User: I have two sequences. The target is a response regulator from Rhodospirillales, possibly one domain of it: MIDAPVKRVLVIDDDQGFRDFARDAALSQGWAVETAANGQGGCTAFTRFKPDVVVLDIVMPEMDGFEVLRWFAQSGAVAKFIVLTGYNPDYANAAEKLGGAMGLNQVQMLTKPVRLATLVAAIAG
The starting binder is a 71-residue minibinder: DERLKEAAKLLARILRTYFEYRNSKGGNDTYEELMKSPVFQEILKEFIKVNNLSEDEYKEVMKLFKELLNQ

Structure prediction before any mutation:
Amino acid sequence: MIDAPVKRVLVIDDDQGFRDFARDAALSQGWAVETAANGQGGCTAFTRFKPDVVVLDIVMPEMDGFEVLRWFAQSGAVAKFIVLTGYNPDYANAAEKLGGAMGLNQVQMLTKPVRLATLVAAIAG
Amino acid sequence: DERLKEAAKLLARILRTYFEYRNSKGGNDTYEELMKSPVFQEILKEFIKVNNLSEDEYKEVMKLFKELLNQ
Repeated sequence: MIDAPVKRVLVIDDDQGFRDFARDAALSQGWAVETAANGQGGCTAFTRFKPDVVVLDIVMPEMDGFEVLRWFAQSGAVAKFIVLTGYNPDYANAAEKLGGAMGLNQVQMLTKPVRLATLVAAIAG
Repeated sequence: DERLKEAAKLLARILRTYFEYRNSKGGNDTYEELMKSPVFQEILKEFIKVNNLSEDEYKEVMKLFKELLNQ
């Protein structure tokens, strides 16, 4: 209740099950959370919500996660990015290298499926 | 084969993403120039290794990749 800042988490993922999972996880930690089902919604929410941490699923069949990553890079976003990938190491390698080339300084890769404790630790860290 | 098609789509997406980023920063790089960039070459090298591509498979992926860029 005092002046300590509340961590603000934006979750961008087209899977409602994961969005609900991540929301519950963030709320259990006392964090503020917003979710978005697609990149356009995520970019809009970023501007309004001003998150400290963005959880972004790069492997979205109906959404180009790399395009979202590029938007954040272009906008000069200052946040920690937790990028979720499937079991495909090509996405993880690509997201890390491309994110760095575009000037994103805090990118952490996680492989789905992600355990609650792992997700919480990544956001907290 | 479907594995190779998916690989080509990923490479095209990566290169297009980097191209659009560079262009937004006032760059005039061509796709051909960005394909030679250190970051793309590093991605490509790891991609070949992880997917264990034969020489023929690599050629097919690169053919498909370049076709996708021309769309």
Where do the two meet?

Advisor: The binder lays two helices on the target. Helix 1 contributes positions from L10 to S24, and helix 3 contributes V39 to N51. On the target, the site runs over D64, F66, E67, R70, A73 and Q74, then most of Y87 to A94, then K97, L98, A101 and M102. It mixes a greasy patch (F66, A94, L98, A101, M102) with charges: acidic D64, E67 and D90, basic R70 and K97. The structures and the binding effects discussed here are all computed by a structure prediction model, and none is measured.

User: Start with E46D, on helix 3. How does this variant fare against the target compared with the starting design?

Advisor: It is predicted to fare better, so it becomes the current lead. E46 only rests against the target's N93. D46 keeps that contact, adds an H-bond to N93 and forms a salt bridge with K97. The shorter acid probably suits this spot because it can serve a polar and a basic neighbour together.

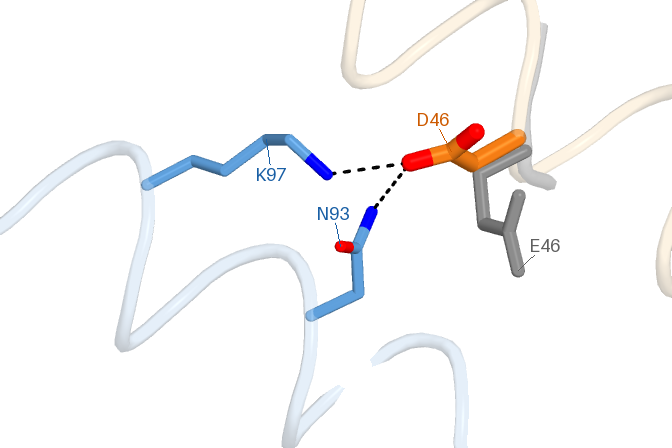
E46D beside the target's N93 and K97, with the old side chain in gray, the new one in orange and the target's residues in blue. Only one of the repeated predictions is pictured each time, with dashes for its possible hydrogen bonds; the text counts only contacts that most of the models share.

User: Next, three replacements together: E6D+Y21F+E42R. Could they cost the binder some of its grip?

Advisor: Yes, the predicted grip loosens greatly, and the current lead stays. Before the change, E6 has no steady contact, Y21 lies against R70, A73, Q74 and M102 with an H-bond to the backbone of M102, and E42 sits on K97. The model finds no dependable placement for the variant, so its new contacts can't be read. One plausible factor is E42R, which brings a positive charge towards the target's lysine, but the three replacements aren't separated.

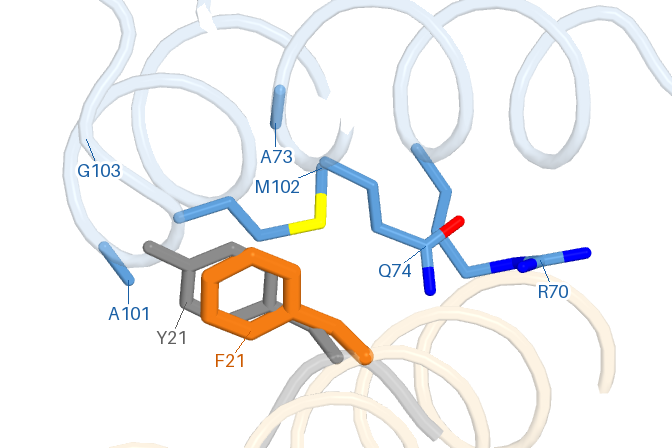
Y21F, from the triple variant, near the target's R70, A73, Q74, A101, M102 and G103.

User: What is the expected binding outcome of Y21F+F47L, which pairs a helix 1 position with one on helix 3?

Advisor: Probably improved binding, and this variant becomes the current lead. F21 gives up the H-bond to the backbone of M102 but still covers R70, A73, Q74 and M102. At position 47, phenylalanine lies against D90, while leucine makes only slight contact with it. Perhaps a bulky aromatic gains little beside that acid, though the pair doesn't show which replacement helps.

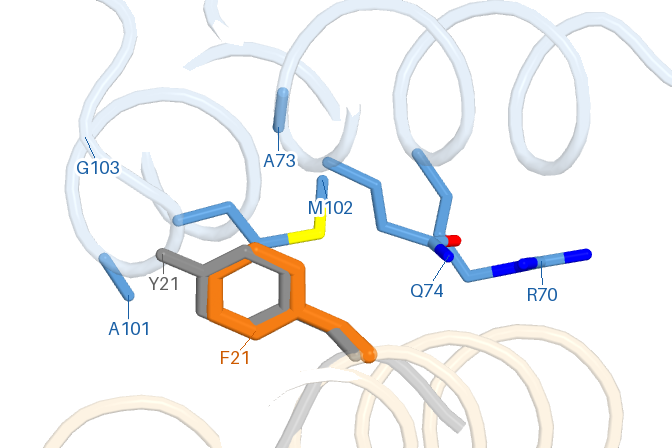
Y21F, from the double variant, near the target's R70, A73, Q74, A101, M102 and G103.

User: How does the E42D variant compare with the current lead?

Advisor: The two are predicted to fare about equally, so E42 stays in the lead. Glutamate and aspartate both rest against K97. The likely reason is that either acid offers the lysine a negative charge, and the difference in length matters little here.

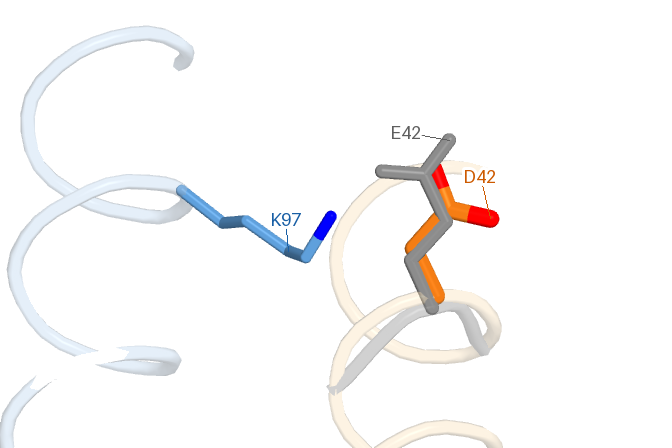
E42D beside the target's K97.

User: Now Y18L+S24A+L47E. Could this variant lose some grip on the target?

Advisor: Yes, the model expects a large loss, and the lead is unchanged. Y18 spans L98 and A101, whereas L18 reaches only L98. S24 has an H-bond to Q74, and A24 loses it along with most of the contact. E47 lies against D90, acid facing acid. That repulsion is a reasonable suspect, but any of the three could contribute.

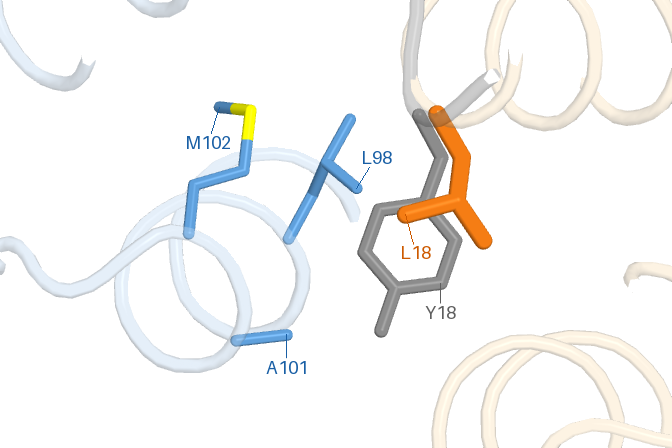
Y18L, from the triple variant, near the target's L98, A101 and M102.

User: What outcome is expected for E42L, a single replacement on helix 3?

Advisor: Probably much weaker binding, so E42 remains. In the lead, E42 lies against K97; with L42 the predicted complex is too uncertain to read contacts from. Leucine is close to glutamate in size but has no charge to offer the lysine, which probably explains the loss. It also fits the even result for E42D.

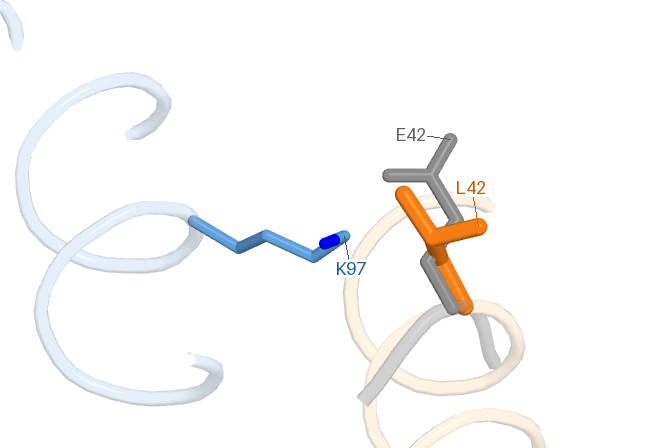
E42L laid onto the earlier design's pose, beside the target's K97.

User: Take E20R+V50R+N52R, which adds three arginines. How does it fare against the current lead?

Advisor: It is predicted to fare better, and it takes over as the current lead. On helix 1, E20 has a salt bridge with R70; R20 swaps it for one with E67, while sitting close to the like-charged R70. On helix 3, V50 touches P89 and D90, and R50 keeps P89 and forms a salt bridge with D90. Position 52, in a loop, has no steady contact either way. The new charge pairs are the likely benefit, although this variant can't rank them.

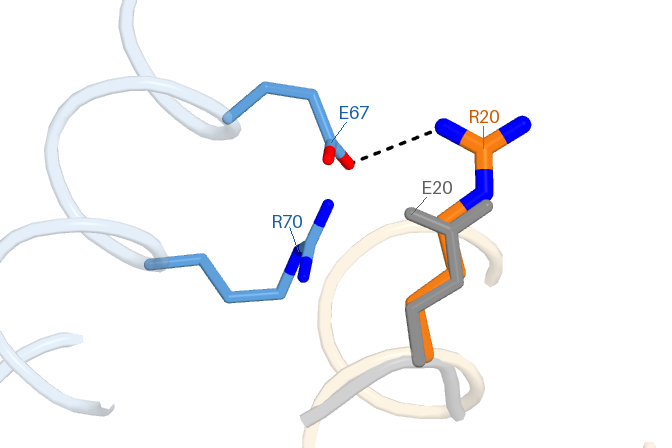
E20R, from the triple variant, beside the target's E67 and R70.

User: Could R50L then cost the binder grip?

Advisor: Yes, the predicted loss is large, and R50 stays. The salt bridge with D90 disappears, and L50 makes only slight contact with P89, D90 and N93. D46 also loses its H-bond to N93. As this is a single replacement, it points to position 50 itself: a positive charge probably matters next to D90, and a greasy side chain can't supply it.

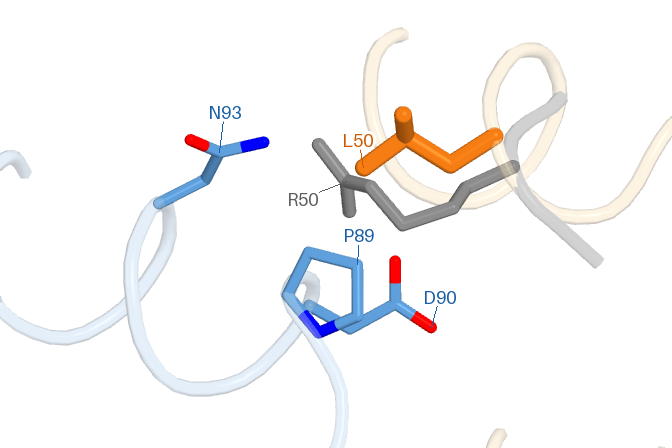
R50L near the target's P89, D90 and N93.

User: What is the expected outcome of V39I+I43H, both on helix 3?

Advisor: Probably much diminished binding; the lead holds. V39 sits against K97 and A101, and I43 against A94 and K97. The variant has no reliable predicted placement, so its contacts are unknown. Histidine is more polar than isoleucine and may suit the A94 side of this patch poorly, but V39I could share the blame.

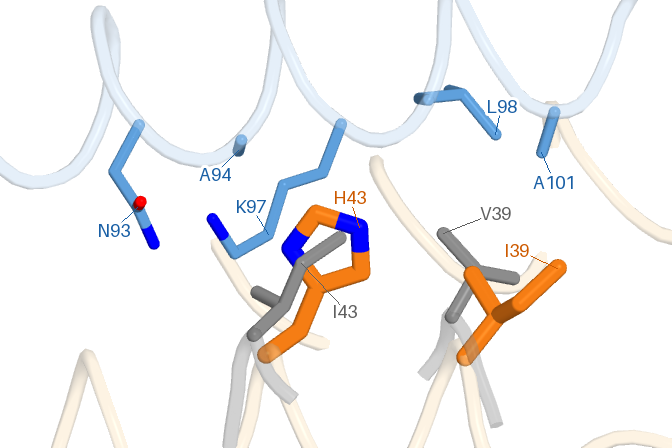
V39I and I43H laid onto the earlier design's pose, near the target's N93, A94, K97, L98 and A101.

User: How does T17W, in the middle of helix 1, compare with the current lead?

Advisor: It is predicted to fare far worse, and T17 is kept. The threonine touches F66, R70 and L98 and has an H-bond to E67. With tryptophan, the model no longer commits to one arrangement. The much larger side chain probably doesn't fit where a small one sits among so many neighbours.

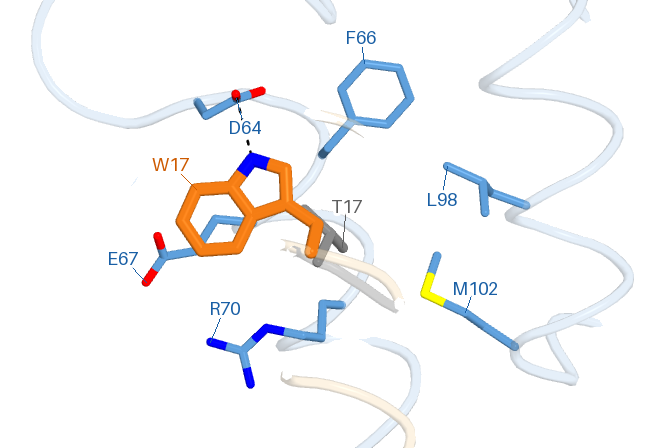
T17W near the target's D64, F66, E67, R70, L98 and M102.

User: Could R13E+F21L+E42D loosen the grip?

Advisor: Yes, by a wide margin in the prediction, so the lead doesn't change. R13 lies against D64 and has an H-bond to Y91, F21 covers R70, A73, Q74 and M102, and E42 rests on K97. The variant's own contacts can't be read with any confidence. R13E puts an acid where D64 is already acidic, a likely problem. F21L also removes an aromatic ring, while E42D alone made little difference in an earlier lead.

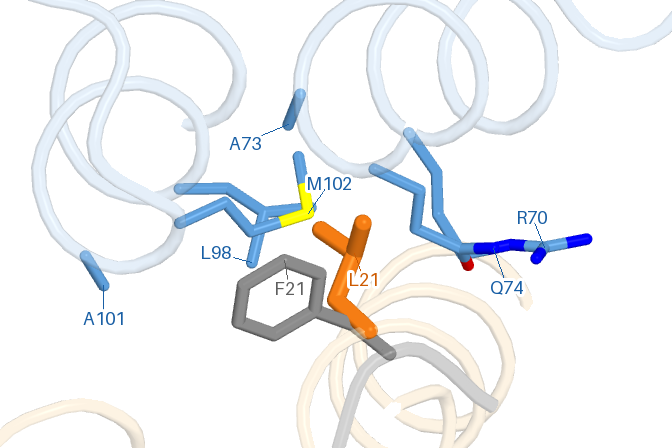
F21L, from the triple variant, laid onto the earlier design's pose near the target's R70, A73, Q74, L98, A101 and M102.

User: What should we expect from E6D+Y18V+V39A?

Advisor: Probably much weaker binding, and the lead stays. E6 has a slight contact with Y91 that D6 loses. Y18 rests on L98, and V18 hardly reaches it. V39 covers K97 and A101, while A39 keeps only a trace of contact with A101. All three side chains become smaller, so lost contact area is the probable cause, shared in unknown proportions.

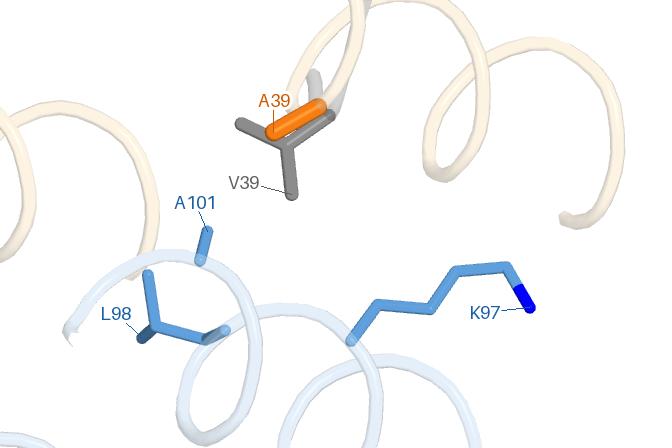
V39A, from the triple variant, near the target's K97, L98 and A101.

User: How does S24I, near the end of helix 1, fare against the lead?

Advisor: It is predicted to fare far worse, so S24 remains. I24 still lies against Q74 but loses the serine's H-bond to it. Elsewhere, Y18 gains M102 and L47 loses D90. A greasy side chain can't answer the polar Q74, which may be the reason, though the drop looks large for one H-bond.

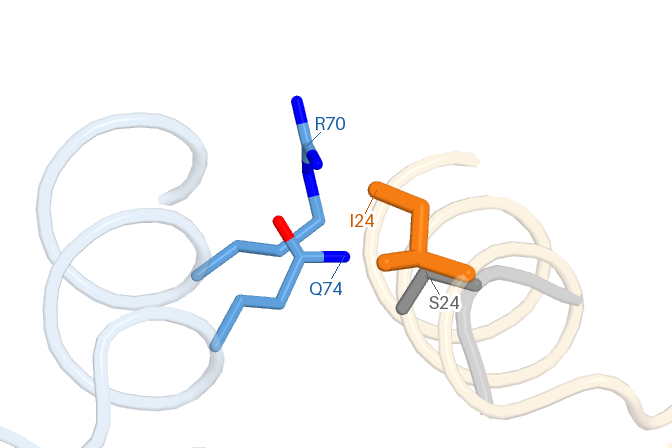
S24I beside the target's R70 and Q74.

User: Could F21Q+I43V+D46H cost some grip?

Advisor: Yes, a great deal according to the model, and the lead is kept. F21 covers R70, A73, Q74 and M102, I43 touches A94 and K97, and D46 pairs with both N93 and K97. None of the new contacts can be trusted, because the predicted pose is unsure. F21Q swaps a large aromatic for a polar chain, which may hurt, but the variant doesn't separate it from the other two replacements.

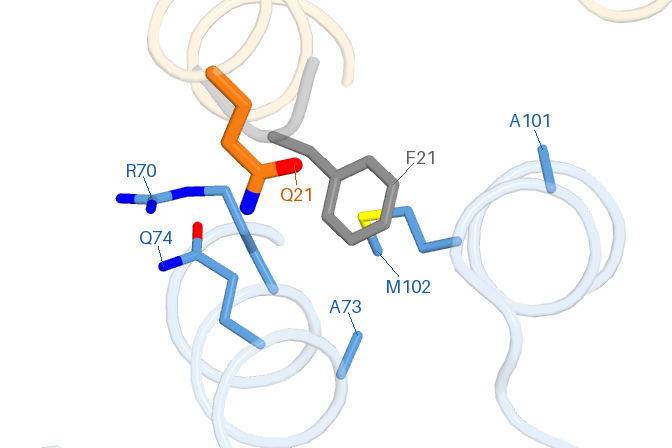
F21Q, from the triple variant, laid onto the earlier design's pose near the target's R70, A73, Q74, A101 and M102.

User: What is the expected outcome of I14V+R22Q+D46S?

Advisor: Probably improved binding, and this variant becomes the current lead. V14 touches F66 where I14 touched A94. Position 22 has no steady contact before or after. S46 keeps the H-bond to N93 but drops the salt bridge with K97. E6 gains contact and an H-bond with Y87, while R13 loses its H-bond to Y91, and L47 and R50 lose contacts with D90 and P89. With gains and losses mixed, the contacts don't clearly explain the improvement.

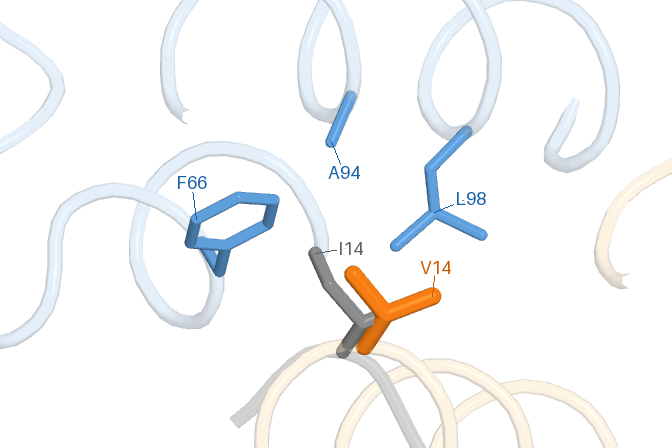
I14V, from the triple variant, near the target's F66, A94 and L98.

User: How does S46Y compare with this lead?

Advisor: It is predicted to fare worse, so S46 stays. Y46 lies against D90 and N93 but loses the H-bond to N93. T17 and R50 pick up contacts, yet E6 lets go of Y87. The tyrosine is probably too bulky for a spot where a small polar side chain does well.

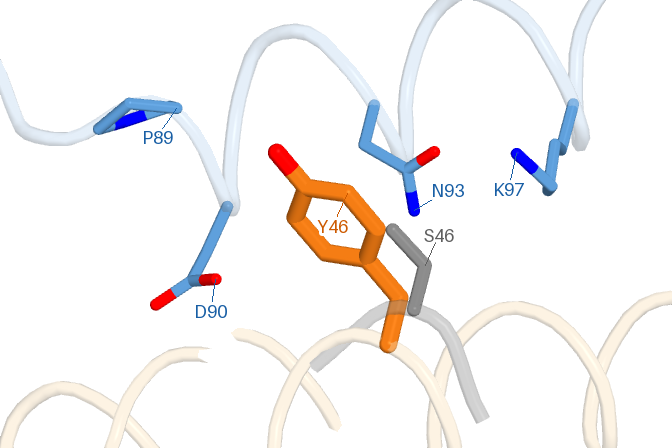
S46Y near the target's P89, D90, N93 and K97.

User: And R13K+F21Y+I48V: could it cost the binder grip?

Advisor: Yes, the predicted grip loosens, and the lead stands. K13 keeps the salt bridge with D64 and the contact with F66, and adds Y91. Y21 covers the same residues as F21 and regains the H-bond to the backbone of M102. Position 48 has no steady contact either way. E6 loses Y87 again, which may matter, but the local contacts don't explain the result.

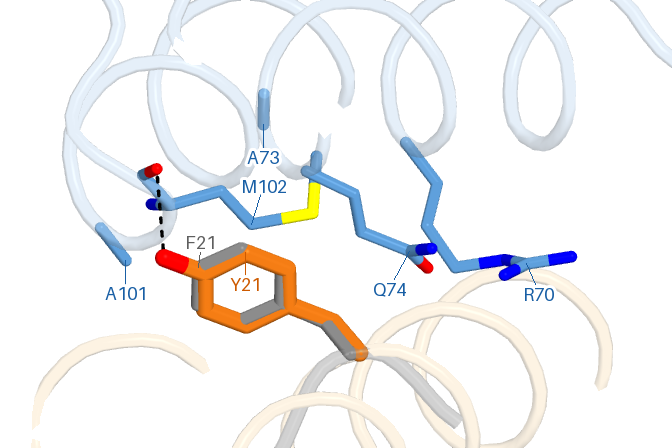
F21Y, from the triple variant, near the target's R70, A73, Q74, A101 and M102.

User: Which design is the overall best, then?

Advisor: The one carrying I14V+E20R+Y21F+R22Q+E46S+F47L+V50R+N52R relative to the start. It is predicted to bind far better than the starting design, with a confident modelled interface. Whether it really binds is unknown.
Final design: DERLKEAAKLLARVLRTYFRFQNSKGGNDTYEELMKSPVFQEILKSLIKRNRLSEDEYKEVMKLFKELLNQ

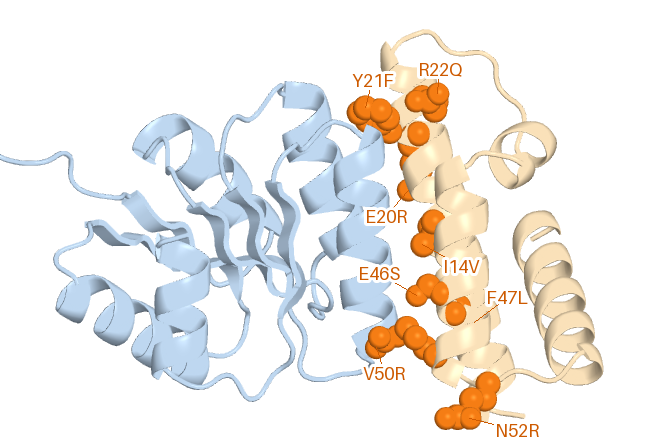
The whole final complex, with the target in pale blue, the binder in pale orange and the side chains that differ from the start as orange spheres.

User: What does this target want from a binder?

Advisor: The predictions favor charges matched to the target's own. Position 50 wants a positive side chain facing D90, and R50L is the clearest evidence. Position 42 wants an acid on K97: glutamate and aspartate rank alike, and leucine fails. Arginine at 13 pairs with D64, and arginine at 20 pairs with E67, though both were changed only alongside other positions.

Size and polarity matter too. Position 17 favors small threonine over tryptophan. Position 24 favors serine over isoleucine beside Q74. Position 46 favors a small polar side chain near N93: aspartate beats glutamate, serine appears in a better variant, and tyrosine ranks worse.

The greasy contacts are less certain, because their replacements came in groups. F21 over R70, A73, Q74 and M102, Y18 on L98, V39 against K97, L98 and A101, and I43 on A94 and K97 all look worth keeping.

Avoid a greasy side chain at 24, 42 or 50, and a large aromatic at 17 or 46. An acid at 13 near D64, or at 47 near D90, also looks unwise, though each was tried only in a group.